A glutamine juts from one helix of the target, a STAS/SEC14 domain-containing protein from Microbulbifer, and two helices of an 85-residue minibinder gather around it. The structures and rankings here are all computed, so every effect on binding is a prediction and none is a measurement.

Target sequence: MSFQIRYDSQNRVVRMLLYGEATYANRVEAVRQLVAKYGHLQPLRVFADVRRVSKMSMTLEEQQRYGVYLGQIPALYGARVAILNRAELNTTAVMRNKARDGGLVLHSFLTERAAMKWLTSAAEVPS

Starting binder: PSLSEIVEKIVSKYAKKLKAKENITLEDVEKTFLEVSEEIIKEAKKLEGGGGLSNDMRQRLFWIFAEVYFFLMGIYRRYLRRRRR

Backbone model:
Amino acid sequence: MSFQIRYDSQNRVVRMLLYGEATYANRVEAVRQLVAKYGHLQPLRVFADVRRVSKMSMTLEEQQRYGVYLGQIPALYGARVAILNRAELNTTAVMRNKARDGGLVLHSFLTERAAMKWLTSAAEVPS
Amino acid sequence: PSLSEIVEKIVSKYAKKLKAKENITLEDVEKTFLEVSEEIIKEAKKLEGGGGLSNDMRQRLFWIFAEVYFFLMGIYRRYLRRRRR
């Protein structure tokens, strides 16, 4: 309804397209389906295209709760998530955590090429 | 200053406080995250003229909060590994 998930077997990357209205319920559902279908992958590499998200309907409290929820999902431990966003919404990665010790590593990108390069490389930090 | 610069400064401040604790609990992480996110919200409102937050800003904050929480959890998990000896 608000997302699609497919596996890119050539790159060994799960591809997510998120679109339309973002709600707490549909973002939790997207993660539940991601984990149910692909949570067994080691490593788990996710490319999430969010350029078509038009409305953020989550309250700030719900966004805070969602952050906490993500951090409690064991399957995301050690995963990489590349976010492809519109340039005007893109925020440079704010932490230099080398996620080998910390769990999910999430970075924003301006191009699919840069995102895929990072997701398929051994480097923990994008260049 | 940009939103990224503001977030980095706030997160760095609270990360130092969390790391300085003799014992770190999951409750400490969650409290720290709420404090960080609230400061980020205040600064985001200032960037947008002091009113409510635009849809675009709320979309940016969504991913920022996810990134911040995972960063703070990383501090906690590293602490746990060092304490399990």
């Amino acid at each position: 309804m608000s997302f699609q998930i497919r596996y890119d077997s050539q790159n060994r990357v799960v591809r997510m397209l998120l679109y339309g209205e973002a709600t707490y319920a549909n973002r939790v559902e997207a993660v539940r389906q991601l984990v149910a279908k692909y949570g067994h992958l080691q490593p788990l590499r996710v490319f999430a295209d969010v350029r078509r998200v038009s409305k953020m309907s989550m309250t700030l409290e719900e966004q805070q709760r969602y952050g906490v929820y993500l951090g409690q999902i064991p399957a995301l431990y050690g995963a990489r998530v590349a976010i492809l966003n519109r340039a005007e919404l893109n925020t440079t990665a704010v932490m230099r955590n080398k996620a080998r010790d910390g769990g999910l590593v999430l970075h924003s990108f301006l191009t699919e090429r840069a995102a895929m390069k990072w997701l398929t490389s051994a480097a923990e930090v994008p260049s | 200053p940009s939103l990224s610069e503001i977030v980095e400064k706030i997160v760095s401040k609270y990360a130092k406080k969390l790391k300085a604790k003799e014992n770190i609990t999951l409750e400490d992480v969650e409290k720290t995250f709420l404090e960080v996110s609230e400061e980020i919200i205040k600064e985001a409102k200032k960037l947008e003229g002091g009113g409510g937050l635009s849809n675009d800003m709320r979309q940016r904050l969504f991913w920022i909060f996810a990134e911040v929480y995972f960063f703070l959890m990383g501090i906690y998990r590293r602490y746990l590994r060092r304490r399990r000896r």

Mutations are always in the binder, and target residues are marked as such. Each variant is built on and compared with the current lead, initially the starting binder.

## Variant 1: R77K

Problem: R77, on the binder's third helix, rests against target Y77. What does R77K do?

Solution: It ranks about the same, and the lead is unchanged. Lysine keeps the tyrosine contact, suggesting that either long, positive side chain can serve here.

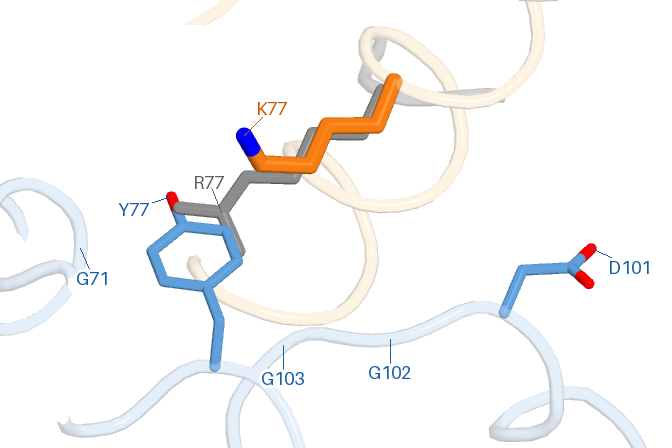
R77K near target Y77 and D101, with the old side chain gray, the new one orange and target residues blue. In every panel, a dashed line is a polar contact in that particular model; the text goes by what most predictions agree on, which may be fewer bonds.

## Variant 2: L34A and F65M

Problem: L34 on helix 2 touches target Q64, while F65 on helix 3 covers target Q63 and Q64. How do L34A and F65M fare together?

Solution: The pair ranks worse. A34 makes a backbone hydrogen bond to target Q64, but M65 only grazes target Q63, and binder E38 loses its bond to Q64. Thinner packing around the glutamine is a plausible cause, though either mutation could be responsible.

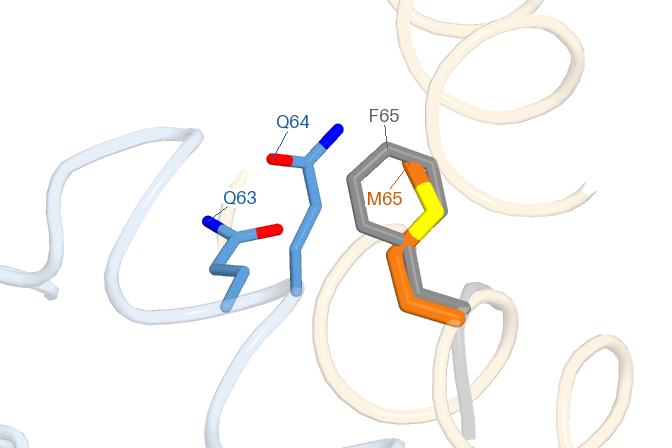
F65M beside target Q63 and Q64.

## Variant 3: F62Y and F65G

Problem: F62 nestles among target R27, M56, M58, Q63 and Y66, close to F65 and its two target glutamines. What follows from F62Y with F65G?

Solution: This variant ranks far worse, and no reliable binding arrangement emerges. The added hydroxyl might crowd the pocket, while glycine removes a ring and tends to loosen helices, but there are no dependable contacts to check.

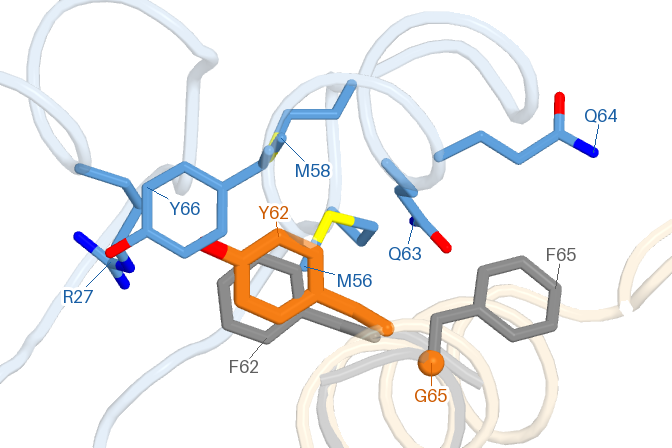
F62Y and F65G laid onto the earlier design's pose, near target M56, M58, Q63 and Q64.

## Variant 4: Y69H

Problem: Y69 on helix 3 lies over target G67, V68 and G71. How does Y69H compare?

Solution: Y69H ranks better and becomes the current lead. Histidine keeps those contacts and adds a hydrogen bond to the backbone of target G67. Glycines leave a helix's backbone exposed, which probably suits a compact ring with polar nitrogens.

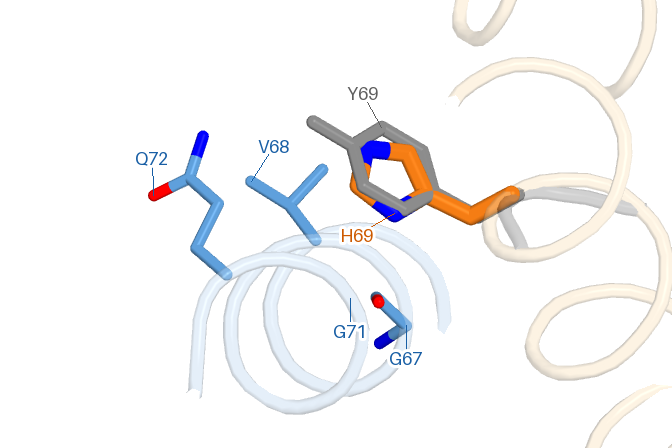
Y69H over target G67, V68 and G71.

## Variant 5: Q59F

Problem: Q59, early in helix 3, touches target L89. What happens with Q59F?

Solution: The ranking is far worse. Phenylalanine adds contacts with target V53, K55 and M56, but binder N55 loses its hydrogen bonds to the backbone of target S54 and M56. The ring may gain its packing by displacing a neighbor.

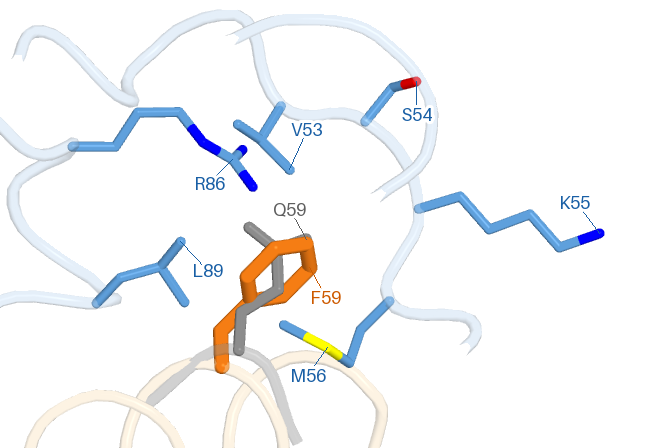
Q59F among target V53, K55, M56 and L89.

## Variant 6: L34I and R58D

Problem: L34 leans on target Q64. R58, on helix 3, hydrogen-bonds to the backbone of target M56 and M58. Where do L34I and R58D leave the design?

Solution: They leave it ranking far worse. Both new residues make only glancing contact, and arginine's bonds vanish. Aspartate is short and cannot donate hydrogen bonds to backbone carbonyls, a likely handicap, although isoleucine may share the blame.

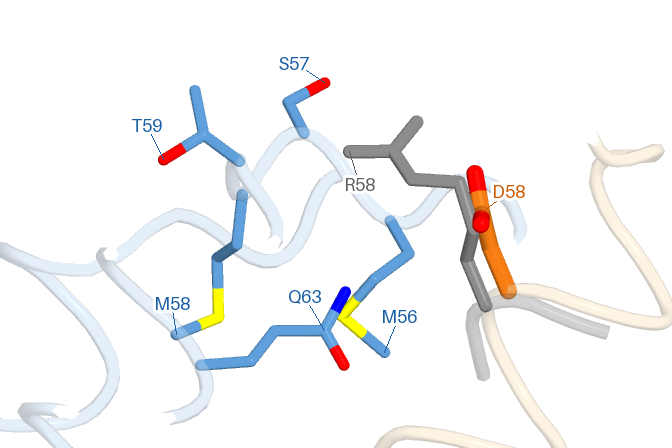
R58D beside target M56, M58 and Q63.

## Variant 7: I41F and R78K

Problem: I41 on helix 2 meets target L60, and R78 on helix 3 only brushes target K98 and D101 in the current lead. What comes of I41F plus R78K?

Solution: The combination ranks worse. K78 remains at the fringe of target D101. F41 still meets target L60, but binder L53 loses that contact, and binder E38 and F65 let go of target Q64. The bulkier ring may be unsettling this patch.

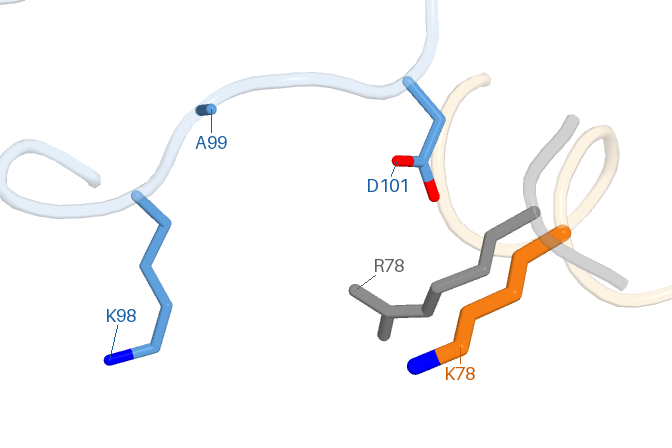
R78K near target K98 and D101.

## Variant 8: Q59F and F70L

Problem: Q59 touches target L89, and F70, farther along helix 3, sits against target L70, G71 and L104. How does Q59F fare alongside F70L?

Solution: The two rank level with the current lead, which stays. F59 again costs binder N55 its bonds, while the new leucine touches target G71 and L106. Since Q59F alone ranks far worse, F70L appears to compensate, though the contacts do not show how.

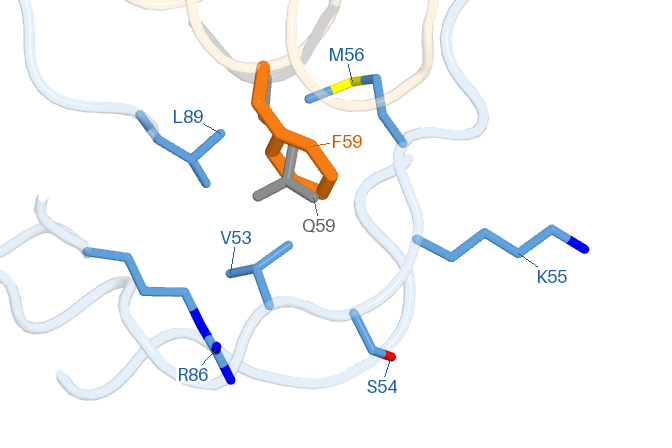
Q59F beside target V53, K55, M56 and L89.

## Variant 9: E30Y and I41F

Problem: On helix 2, E30 touches target V68 and hydrogen-bonds to target Q72, while I41 meets target L60. What do E30Y and I41F produce?

Solution: The result ranks worse. Y30 keeps the valine contact but drops the hydrogen bond. As in variant 7, binder L53 leaves target L60 and binder E38 loses target Q64. That repetition casts suspicion on I41F, although it is never tested alone.

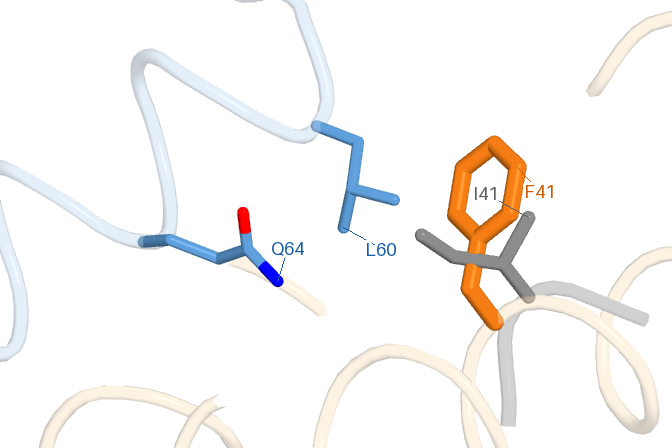
I41F near target L60 and Q64.

## Variant 10: E38S and L61F

Problem: E38 on helix 2 hydrogen-bonds to target Q64, and L61 on helix 3 skims target L60 and Q63. What is the effect of E38S with L61F?

Solution: Together they rank far worse. F61 settles against target L60, but serine seems too short to bond with target Q64, and binder F62 loses target Q63. Either the missing bond or crowding by the ring could explain the drop.

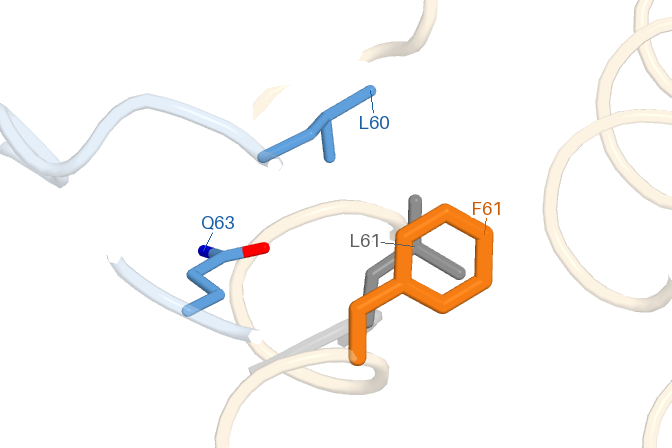
L61F beside target L60 and Q63.

## Variant 11: Q59E

Problem: Q59 offers target L89 a neutral side chain. What does the similarly shaped Q59E change?

Solution: It ranks worse. Glutamate keeps the leucine contact and bonds to target N85, yet binder N55 loses its hold on target S54 and K55. Phenylalanine disturbs the same neighbor, so position 59 may matter partly through how it seats the start of the helix.

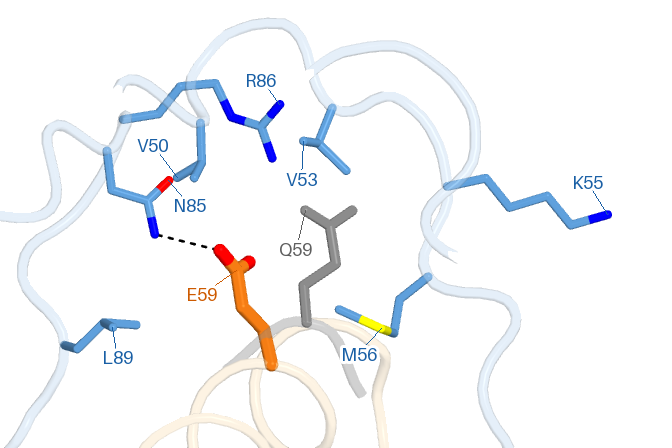
Q59E near target K55, N85 and L89.

## Variant 12: R60F and A66G

Problem: On helix 3, R60 rests on target L89, and A66 hardly reaches target G67 and L70. How do R60F and A66G perform?

Solution: A far worse ranking follows. F60 lies against target N90 and T91, G66 adds nothing, and binder D56 loses its salt bridge to target R86. The broken charge pair and a more flexible helix could both contribute.

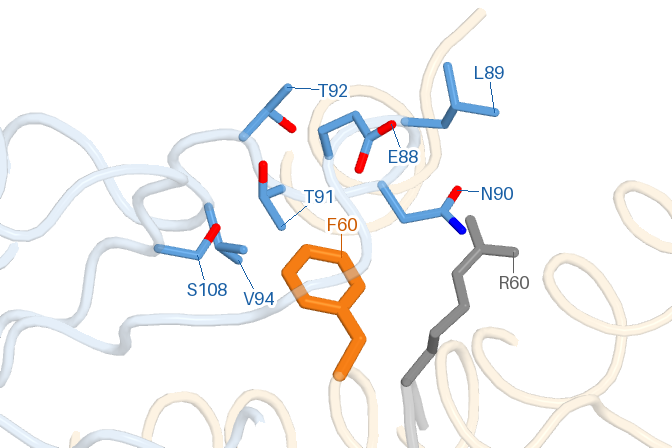
R60F near target L89, N90 and T91.

## Variant 13: R58Q

Problem: R58 reaches the backbone of target M56 and M58. What happens when R58Q is the only mutation?

Solution: The variant ranks worse. Glutamine touches target M56 and bonds to target Q63, but both bonds to the loop's backbone are gone. Aspartate loses them too, suggesting that this loop favors arginine's reach and hydrogen-bond donors.

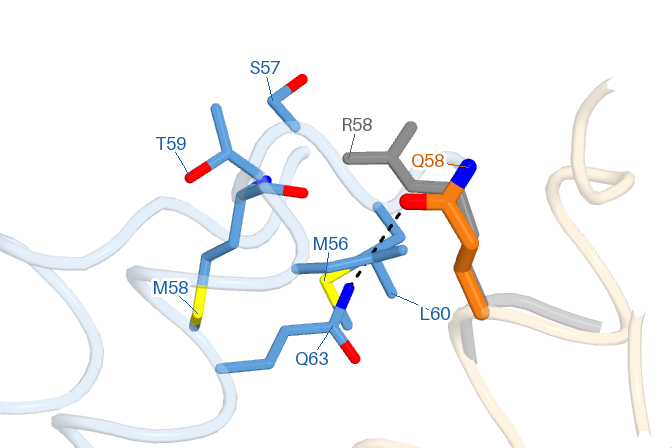
R58Q beside target M56, M58 and Q63.

## Variant 14: L34Q and F65V

Problem: L34 and F65 flank target Q64 from separate helices. What do L34Q and F65V make of that arrangement?

Solution: This pair ranks far worse. Q34 scarcely touches target Q64, V65 only skims target Q63, and binder E38 loses its hydrogen bond. As in variant 2, the glutamine seems to lose its hydrophobic surround, with neither mutation isolated.

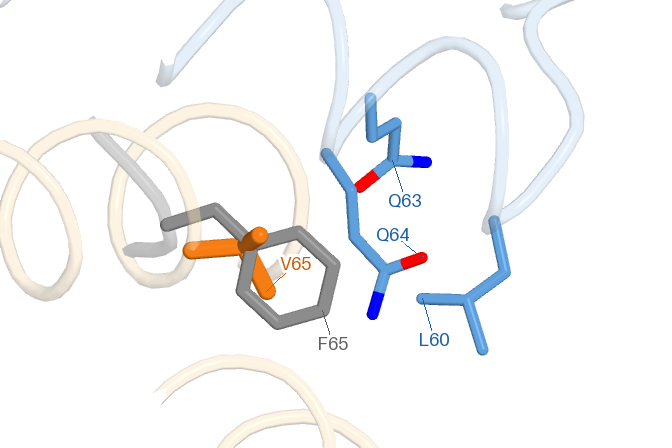
F65V near target Q63 and Q64.

## Variant 15: F33L and E38D

Problem: F33 on helix 2 spans target Q64 and V68, and E38 bonds to that glutamine. How do F33L and E38D compare?

Solution: Though both are conservative, they rank far worse. D38 keeps the hydrogen bond, but L33 shifts to target G67 and V68, and binder F65 also leaves target Q64. The bond alone is apparently not enough without the surrounding packing.

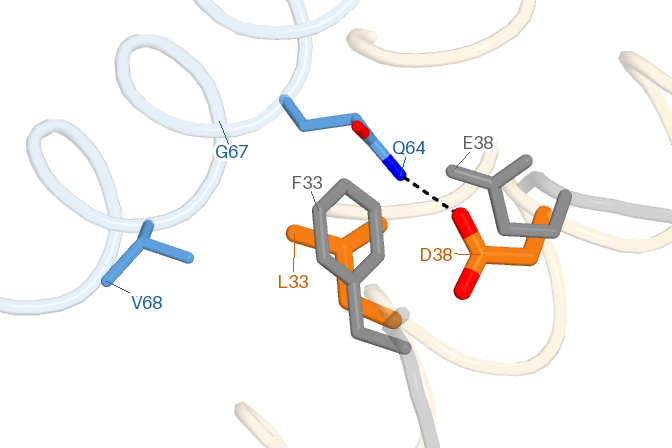
F33L and E38D around target Q64, G67 and V68.

## Variant 16: N55Q and A66I

Problem: N55 touches target K55 and bonds to the backbone of target S54 and M56, while A66 sits just shy of target G67 and L70. What do N55Q and A66I bring?

Solution: They rank better, and both join the current lead. Q55 gives up the bond to target S54, but keeps the one to M56 and lies against K55 and M56. I66 reaches target Y66 and L70, plausibly filling hydrophobic space that alanine leaves empty. The credit cannot be divided between them.

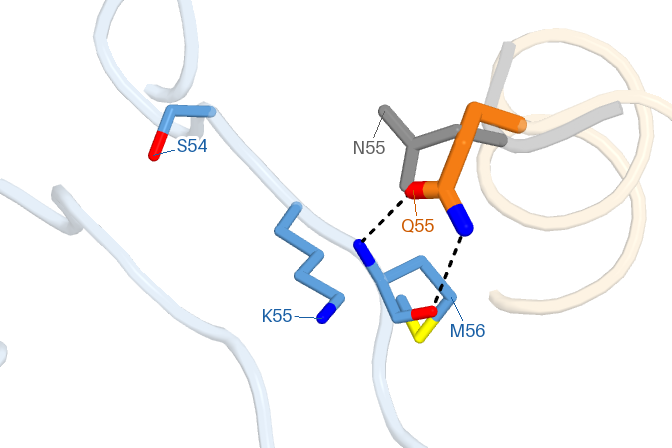
N55Q beside target S54, K55 and M56.

## What this target wants

The best design carries N55Q, A66I and Y69H. It ranks far better than the start, and its interface is predicted with confidence.

Final binder: PSLSEIVEKIVSKYAKKLKAKENITLEDVEKTFLEVSEEIIKEAKKLEGGGGLSQDMRQRLFWIFIEVHFFLMGIYRRYLRRRRR

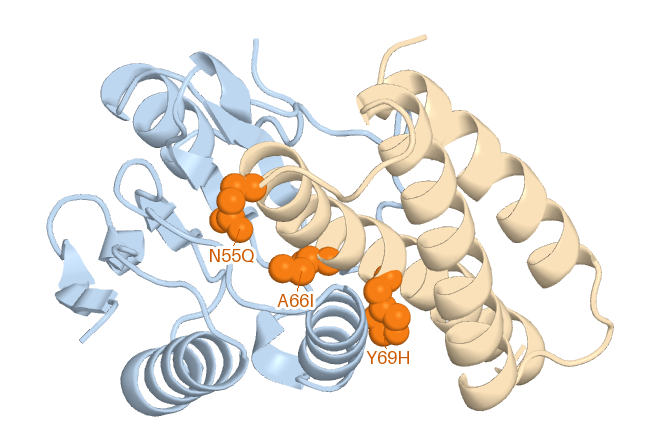
The final complex, with the target pale blue, the binder pale orange and side chains that differ from the start as orange spheres.

The predictions favor a hydrophobic center on binder helix 3: F62, I66 and W63, which contacts target L18, V50, I83 and L106 but is never varied. Around target Q64, they favor keeping binder F33, L34 and F65 for packing and E38 for hydrogen bonding, though this evidence comes from paired mutations.

Exposed target backbone appears to suit well-placed polar groups: binder H69 at target G67, and binder R58 and Q55 at the loop around target M56. Binder D56 supplies a negative partner for target R86, glutamine beats the lone replacements tried at 59, and position 77 accepts arginine or lysine.

The predictions discourage shortening R58, thinning the packing around target Q64, and introducing glycine into helix 3. Designs with new phenylalanines at binder positions 41, 59, 60 or 61 never outrank the current lead, so an added contact is best weighed against what its neighbors lose.